# Shaping a minibinder against NusB

Our target is the transcription antitermination protein NusB from Burkholderia pseudomallei: MKKSARRQSRELATQGLYQWLLSNAAPGEIDAQLRGALGYDKADKTLLDTILHGVIREHATLAEAISPSLDRPIDQLSPVERAVLLIATYELTHQIETPYRVIINEAVELAKTFGGSDGYKYVNGVLDKLAVKLRPAETQARRGA

We start from this 72-residue minibinder: MDKEIEKILEKMEKLIEKYEGKVNPDAISMAKGILKLLKNRAKKIPNYKEMLKQLKETYNFMEYDFKQLLEQ

Predicted structure:
Amino acid sequence: MKKSARRQSRELATQGLYQWLLSNAAPGEIDAQLRGALGYDKADKTLLDTILHGVIREHATLAEAISPSLDRPIDQLSPVERAVLLIATYELTHQIETPYRVIINEAVELAKTFGGSDGYKYVNGVLDKLAVKLRPAETQARRGA
Amino acid sequence: MDKEIEKILEKMEKLIEKYEGKVNPDAISMAKGILKLLKNRAKKIPNYKEMLKQLKETYNFMEYDFKQLLEQ
């Protein structure tokens, strides 16, 4: 299946957040690294920039939103899982034009691509709970339909 | 550059080489990216203890993630 520019952007955002979480490098240093990464020229650069810098800017708020749905402190998740959850939570909060099912599916695919200690099923379970809170109109319509 | 830092950076290089061609190339690209970033920071970092902690954490997560990708 051909990878969309938007999926490529989410993959690059995952890589950038992975670097940020592990190194505390400045966002501009991460931007520079990503320009040399596999698939950068095929990405939707606007979406990449929006997600990456939005997550960094709002990290504390996003982490607080995620934490009640976790079975342990967010700092004990692998950086892959943290990055994927942060991206998905940012999109659920801010990318209102993207259906919540698409956001969750993309997060699952990111976890399958990059790994993580508890894997894609854990990501799916956390986001299912979180979507009820962040997209109540959308998730309630599906349950009732 | 400190000998312990050089040693773990070399271990990361060898780890990436071990899995290159065996797991999703996006995972390899991510690993190469963090290695390059940490090498650059190792040249400039004033806090040896924090740098070594970051390197050890990165190696352990990278190794585990590669093993998980190989098994899925």
């Amino acid at each position: 299946m051909k990878k969309s520019a938007r999926r490529q952007s989410r993959e690059l955002a995952t890589q950038g957040l992975y670097q940020w979480l592990l190194s505390n490098a400045a966002p501009g240093e991460i931007d520079a690294q990503l320009r040399g990464a596999l698939g950068y020229d095929k990405a939707d650069k606007t979406l990449l920039d929006t997600i990456l810098h939005g997550v960094i800017r709002e990290h504390a708020t996003l982490a607080e939103a995620i934490s009640p749905s976790l079975d342990r402190p967010i700092d004990q998740l692998s950086p892959v899982e943290r990055a994927v959850l942060l991206i998905a939570t940012y999109e659920l909060t801010h990318q209102i034009e993207t259906p919540y099912r698409v956001i969750i599916n993309e997060a699952v695919e990111l976890a399958k691509t990059f790994g993580g200690s508890d894997g894609y099923k854990y990501v799916n379970g956390v986001l299912d709970k979180l979507a009820v809170k962040l997209r109540p109109a959308e998730t309630q319509a599906r349950r009732g339909a | 550059m400190d000998k312990e830092i050089e040693k773990i950076l070399e271990k990361m290089e060898k780890l990436i080489e071990k899995y290159e061609g065996k797991v999703n190339p996006d995972a390899i690209s991510m690993a190469k990216g963090i290695l390059k970033l940490l090498k650059n920071r190792a040249k400039k970092i004033p806090n040896y203890k924090e740098m070594l902690k970051q390197l050890k954490e990165t190696y352990n997560f990278m190794e585990y993630d590669f093993k998980q990708l190989l098994e899925q």

All the structures and binding outcomes here come from computation, not measurement.

Let's look at the site. The binder's second helix lies along target Gln15, Tyr18, Gln19 and Leu22, with target Phe114 near one end and Glu29 near the other. Its third helix reaches target Ser78 and Pro79 and the stretch around Gly115. Each round makes substitutions in the best binder so far, which we call the parent sequence.

## The face of the second helix

Round 1 takes Lys36 to Arg, and the ranking hardly moves. Packing against target Gln33 becomes a hydrogen bond, while binder Gly33 loses its backbone bond to that same residue, perhaps an even trade. We keep lysine.

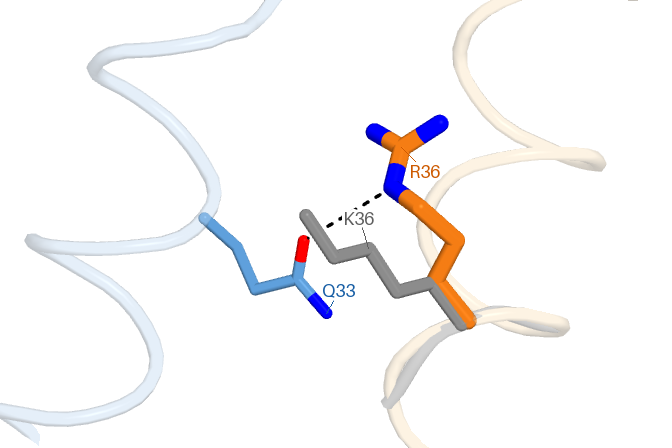
Lys36 to Arg beside target Gln33, with the old side chain gray, the new one orange and target residues blue. These views use one predicted model apiece and draw its polar contacts as dashes; the description keeps to bonds found in a majority of the models.

In round 2, Met30 to Leu scores about level with the parent sequence. Both side chains rest against target Gln15, Tyr18 and Phe114, suggesting that either hydrophobic shape fits here. Methionine stays.

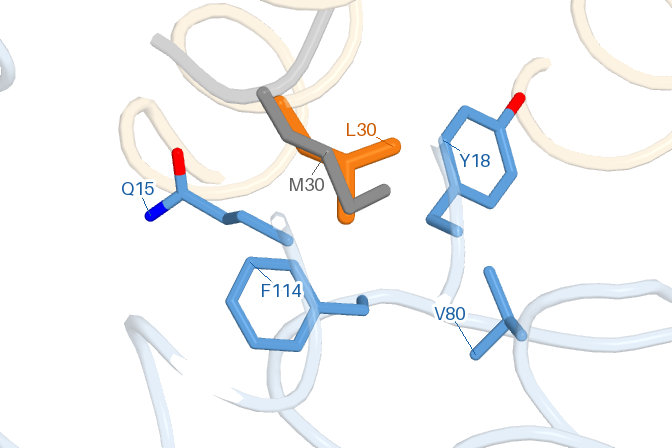
Met30 to Leu among target Gln15, Tyr18, Val80 and Phe114.

Round 3 combines Asn24 to Asp, Asp26 to Leu and Phe61 to Trp, for a predicted gain. Binder Asp26 has a salt bridge to target Lys3 but sits near the like charge of Glu11. Leucine gives up both and packs against target Glu11, Leu38, Thr113 and Phe114. Binder Asp24 settles against target Thr113, and Trp61 adds target Leu77 to its neighbours. Less repulsion and broader packing may both help, though we can't divide the credit. All three carry forward.

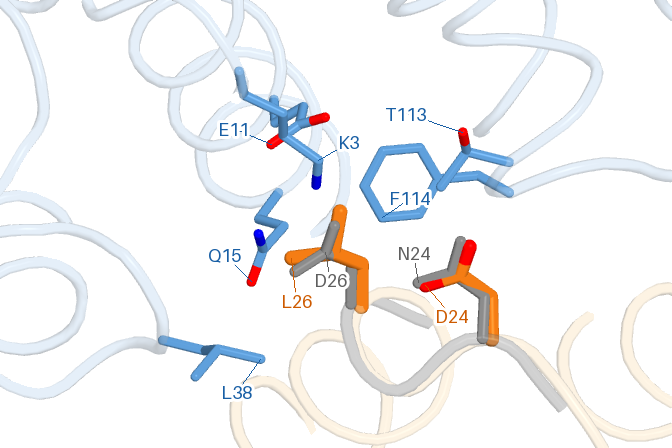
Asp26 to Leu and Asn24 to Asp, near target Lys3, Glu11, Leu38, Thr113 and Phe114.

With Met30 to Arg and Leu37 to Tyr, round 4 ranks far worse and is discarded. In the parent sequence, Met30 covers target Tyr18 and Phe114, and Leu37 lies by target Gln19. The variant can't be placed reliably, so we have no new contacts to read. Burying a charge or crowding the helix face are plausible causes.

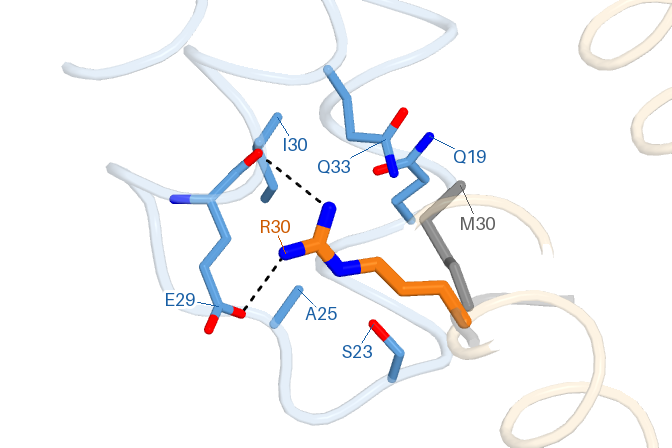
Met30 to Arg, with the old binder overlaid on the new pose, near target Gln19, Ser23, Glu29 and Gln33.

Round 5 pairs Ile34 to Leu with Thr58 to Ala and is expected to enhance affinity. Binder Leu34 keeps target Tyr18 and Gln19 and reaches Leu22, just as the smaller Ala58 draws back from it. The two may be sharing that space more comfortably, but neither is tested alone. Both enter the parent sequence.

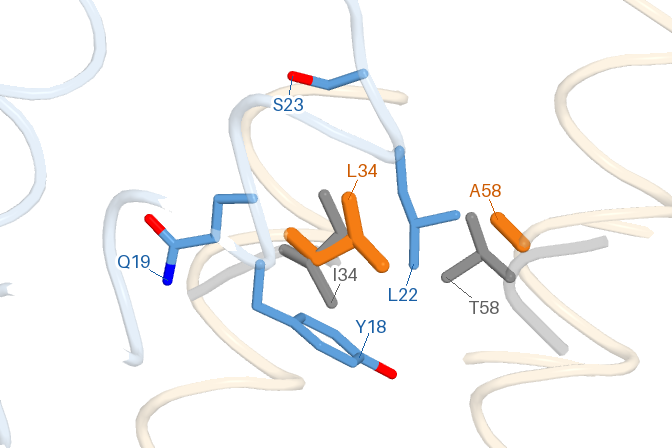
Ile34 to Leu and Thr58 to Ala, around target Tyr18, Gln19, Leu22 and Ser23.

## The patches at target Phe114 and Pro79

Round 6 brings Leu26 to Asn, Arg41 to Lys and Trp61 to Ser, and we get a predicted loss. Binder Asn26 hydrogen-bonds to target Glu11 but lets go of Leu38 and Thr113, and Lys41 loses target Asn24. Where tryptophan spans target Leu22 and Gln76 through Pro79, serine reaches only Pro79. Lost packing is a likely cause, and we keep none of these.

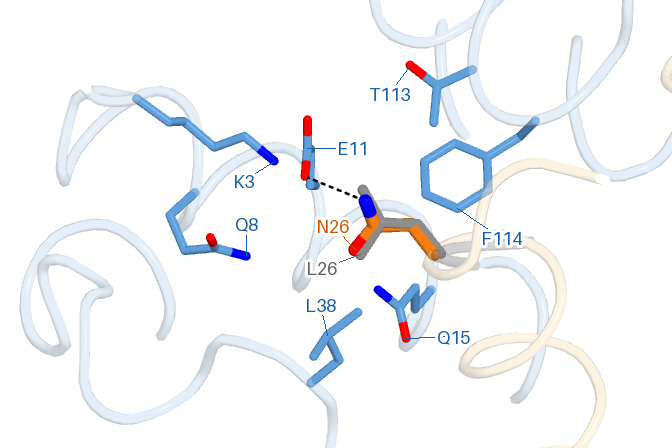
Leu26 to Asn, with target Glu11, Leu38, Thr113 and Phe114 nearby.

Ala27 to Trp, Trp61 to His and Leu69 to Asn make up round 7, which scores below the parent sequence. The new tryptophan lies against target Tyr18, Val80 and Phe114, and Asn69 swaps packing for a bond to the backbone of target Gly116. Yet His61 retains only target Leu22 and Pro79, and binder Leu26 loses target Glu11 and Leu38. The additions apparently don't cover the losses, so we move on without them.

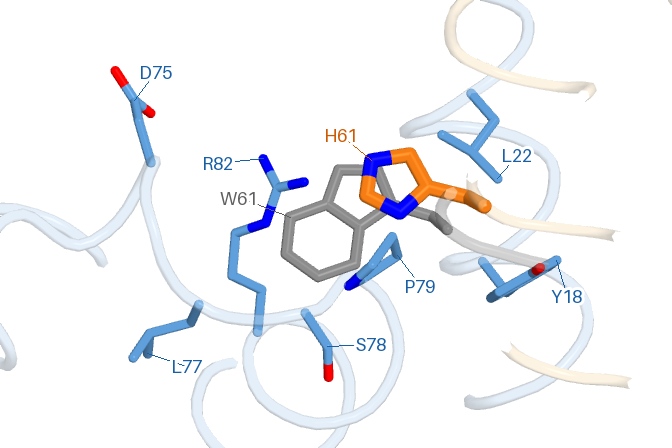
Trp61 to His beside target Leu22, Leu77, Ser78 and Pro79.

## From target Gln33 to Ser23

Round 8 tries Gly33 to Val, with no clear predicted change. Valine packs against target Gln19 and Gln33, which glycine only grazes, but binder Ser29 loses its hydrogen bond to target Gln15. The effects may cancel, and glycine remains.

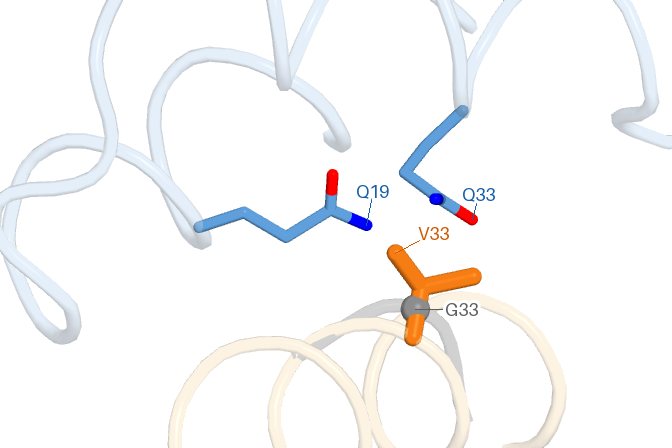
Gly33 to Val near target Gln19 and Gln33.

In round 9, Lys36 to Ser and Met62 to Tyr leave the ranking about where it is. Binder position 36 goes from no stable contact to brushing target Gln33, and either residue at 62 only skims target Tyr18. Both seem peripheral, and neither substitution is retained.

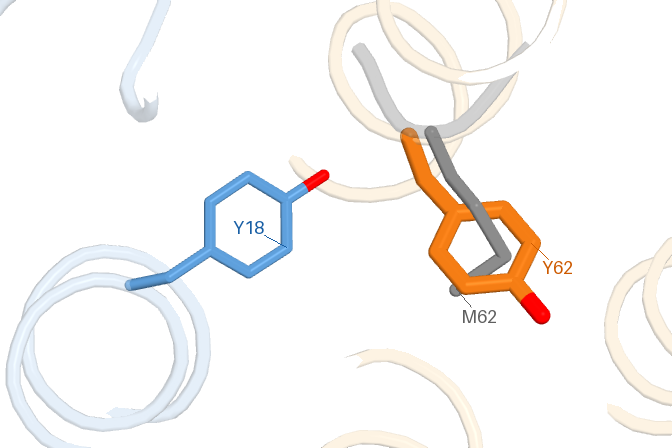
Met62 to Tyr next to target Tyr18.

Gln54 to Phe, in round 10, also scores about even. Glutamine hydrogen-bonds to the backbone of target Leu22 and Ser23, whereas the ring leans on Ser23 and Asn24. Packing seems able to stand in for those bonds, but the parent sequence stands.

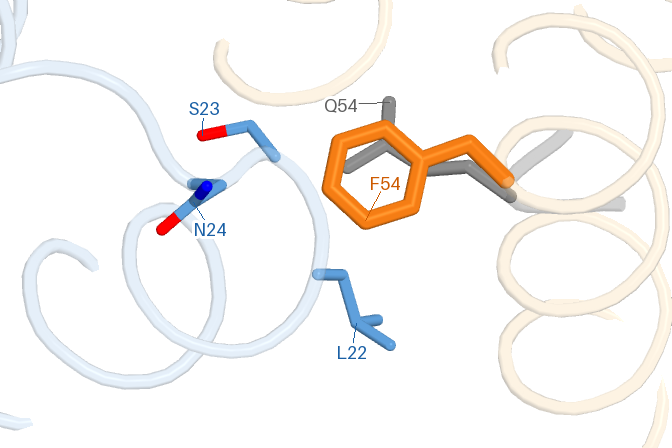
Gln54 to Phe alongside target Leu22, Ser23 and Asn24.

## The surface around target Ser78

Round 11 changes Trp61 to Tyr, and predicted affinity is essentially unchanged. Tyrosine holds target Ser78 and Pro79 while giving up Leu22, Gln76 and Leu77, so tryptophan's full reach appears not to be essential. Tryptophan stays nonetheless.

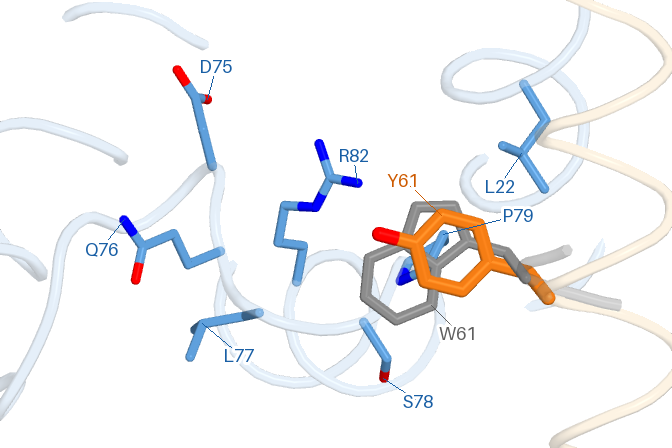
Trp61 to Tyr, with target Leu22 and Gln76 through Pro79.

Round 12 takes Trp61 to Phe, which ranks worse and is dropped. Notice that phenylalanine touches the same target residues as tyrosine, Ser78 and Pro79, so these contacts don't explain the difference. Binder Arg41 also loses its bonds to the backbone of target Ser23 and Asn24. That may matter, as may the polar group that tryptophan and tyrosine each carry.

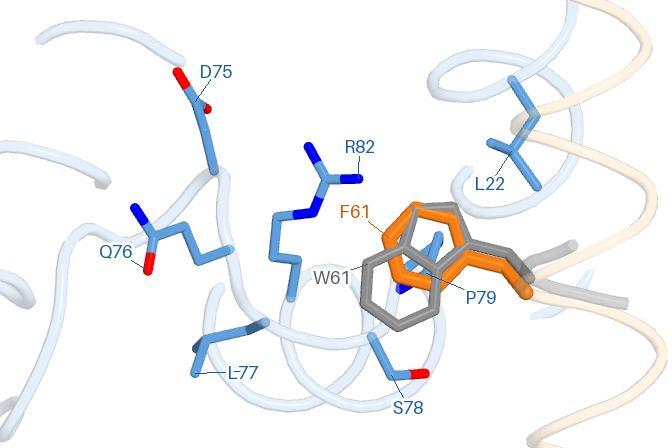
Trp61 to Phe, with target Leu22 and Gln76 through Pro79.

## The flank along target Glu11 and Gln33

In round 13, Leu26 to Lys, Gly33 to Phe and Leu34 to Ile give a large predicted loss. Binder Lys26 forms a salt bridge with target Glu11 but leaves Leu38. Phe33 spreads over target Gln33, Gly36 and Ala37, while Ile34 loses target Leu22. Hydrogen bonds to target Gln15 and Gln19 also disappear, suggesting that the helix sits differently. Nothing carries forward.

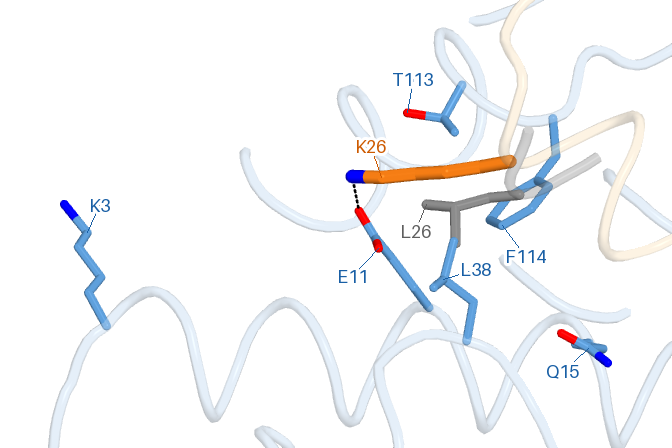
Leu26 to Lys among target Glu11, Leu38, Thr113 and Phe114.

Round 14 repeats Leu26 to Lys and Gly33 to Phe, now with Gln68 to Lys, and scores below the parent sequence. Binder Lys68 turns a glancing contact with target Asp118 into a salt bridge, yet the same bonds to target Gln15 and Gln19 vanish. The milder loss could reflect keeping Leu34 or adding Lys68. New salt bridges evidently don't guarantee a predicted gain, and we set this variant aside.

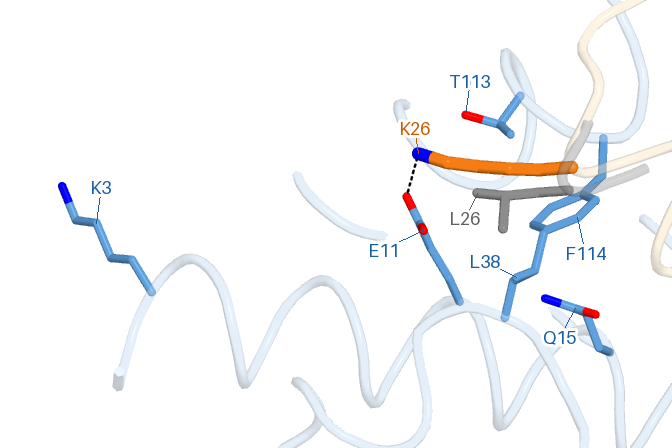
Leu26 to Lys near target Lys3, Glu11, Gln15 and Leu38.

## The third helix and the edges of the site

Round 15 tests Gln54 to Leu, a slight predicted gain. Leucine gives up the bonds to the target backbone but stays against target Ser23, which binder Leu34 now touches too. Since phenylalanine only breaks even here, a compact hydrophobic side chain may fit a little better. Leu54 joins the parent sequence.

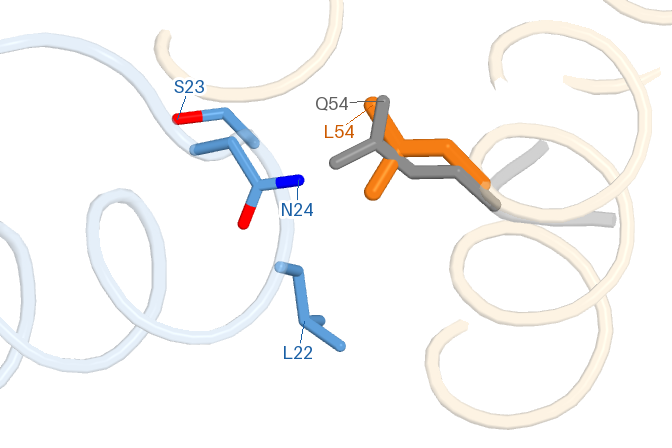
Gln54 to Leu beside target Leu22, Ser23 and Asn24.

Together, Gly33 to Leu, Trp61 to Phe and Met62 to Thr in round 16 are expected to reduce affinity sharply. Binder Leu33 presses against target Gln15 and Gln33, while Leu34 loses target Gln19 and Ser23. Phe61 no longer reaches target Gln76 or Leu77, and position 62 still just skims target Tyr18. Phenylalanine is already unfavorable alone, and bulk at 33 may add to the cost. We reject the set.

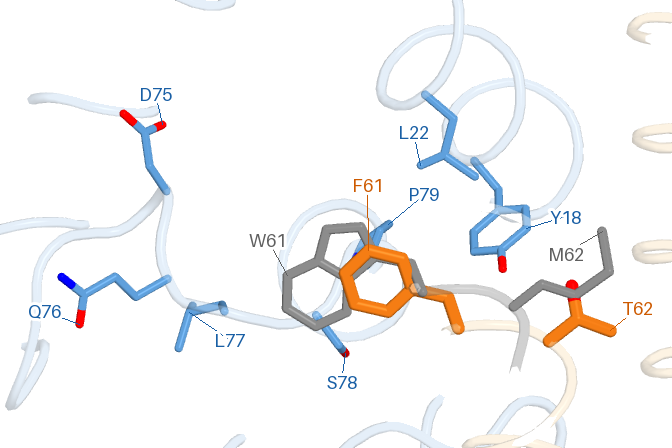
Trp61 to Phe and Met62 to Thr, near target Tyr18, Leu22, Ser78 and Pro79.

Round 17 makes Lys44 to Arg, Pro46 to Lys and Leu69 to Ala, and ranks slightly better. Arginine forms a salt bridge with target Glu29, which lysine scarcely reaches. Binder position 46 has no lasting target contact either way, and Ala69 largely withdraws from target Phe114 and Gly115. The bridge is a tempting explanation, but it isn't isolated. We adopt all three.

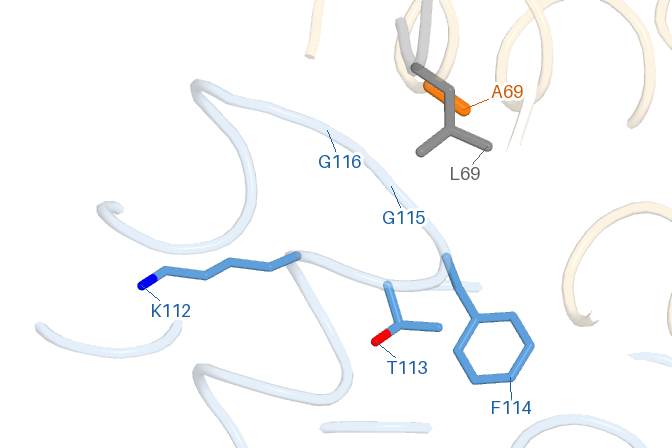
Leu69 to Ala alongside target Lys112 through Gly116.

For round 18, Leu37 to Ile, Arg41 to Lys and Leu54 to Gln produce a near tie. Isoleucine keeps target Gln19, Glu29 and Gln33, lysine bonds to the backbone of target Ser23 in place of Asn24, and glutamine regains its bonds to the target backbone. Binder Arg44 loses its salt bridge while Gln72 gains bonds to target Ser117, possibly in compensation. The parent sequence holds.

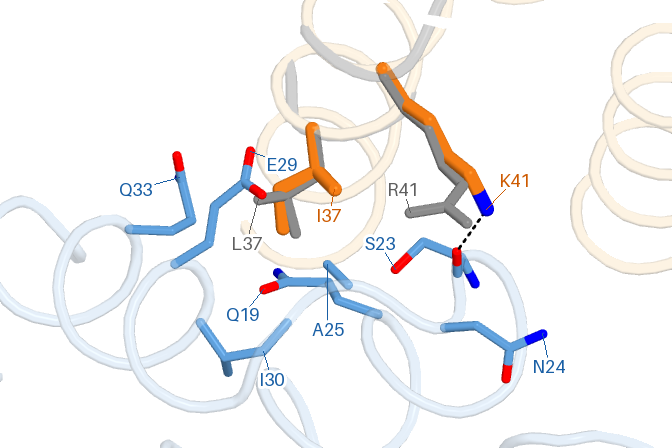
Leu37 to Ile and Arg41 to Lys, near target Gln19, Ser23, Asn24, Glu29 and Gln33.

Round 19 takes Arg41 to Lys alone and scores much the same as the parent sequence. Lysine still rests on target Asn24 but loses the hydrogen bond to its backbone. Binder Arg44's salt bridge goes too, so neither interaction looks indispensable. Arginine stays.

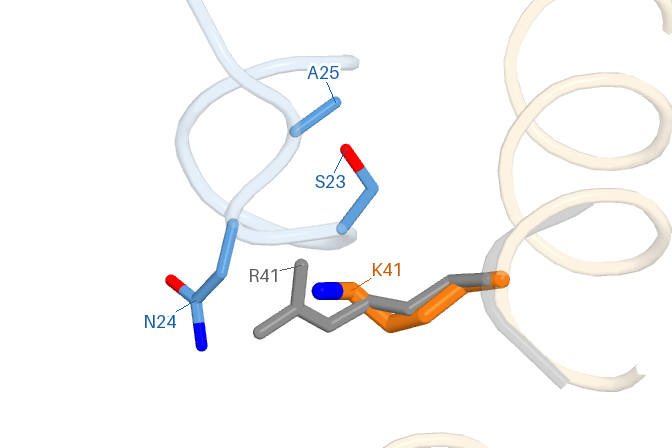
Arg41 to Lys beside target Ser23, Asn24 and Ala25.

## The interface as a whole

The best design comes from round 17 and ranks far better than the start. It carries Asp24, Leu26, Leu34, Arg44, Lys46, Leu54, Ala58, Trp61 and Ala69.

Here is its sequence: MDKEIEKILEKMEKLIEKYEGKVDPLAISMAKGLLKLLKNRAKRIKNYKEMLKLLKEAYNWMEYDFKQALEQ

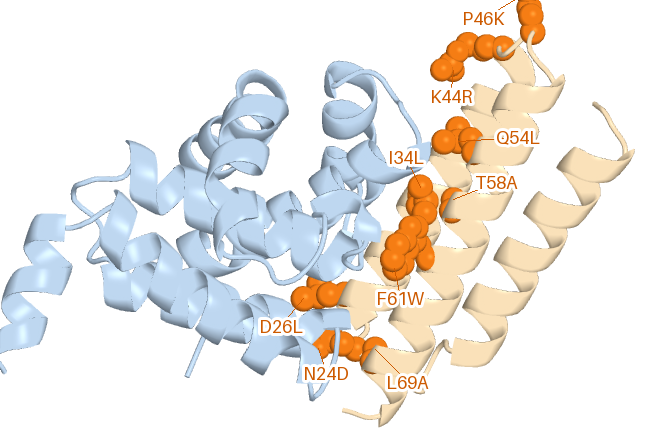
The final complex, with the target pale blue, the binder pale orange and side chains that differ from the start as orange spheres.

So what does NusB want from a binder? The predictions favor a hydrophobic stripe on the second helix: Leu26 against target Leu38 and Phe114, methionine or leucine at 30 over target Tyr18, Leu34 reaching target Leu22, and an aliphatic residue at 37 by target Gln19. On the third helix they favor tryptophan or tyrosine at 61 against target Ser78 and Pro79, a small Ala58 paired with Leu34, and, slightly, leucine at 54.

Around that core, binder Ser29 and Asp65 supply modelled hydrogen bonds, and positions 36 and 41 accept either lysine or arginine. The predictions disfavor phenylalanine at 61. Less certainly, because these come only in combinations, they disfavor serine or histidine there, lysine or asparagine at 26, leucine or phenylalanine at 33, and Arg30 with Tyr37. Overall, they favor keeping the hydrophobic core seated over adding polar contacts at its expense.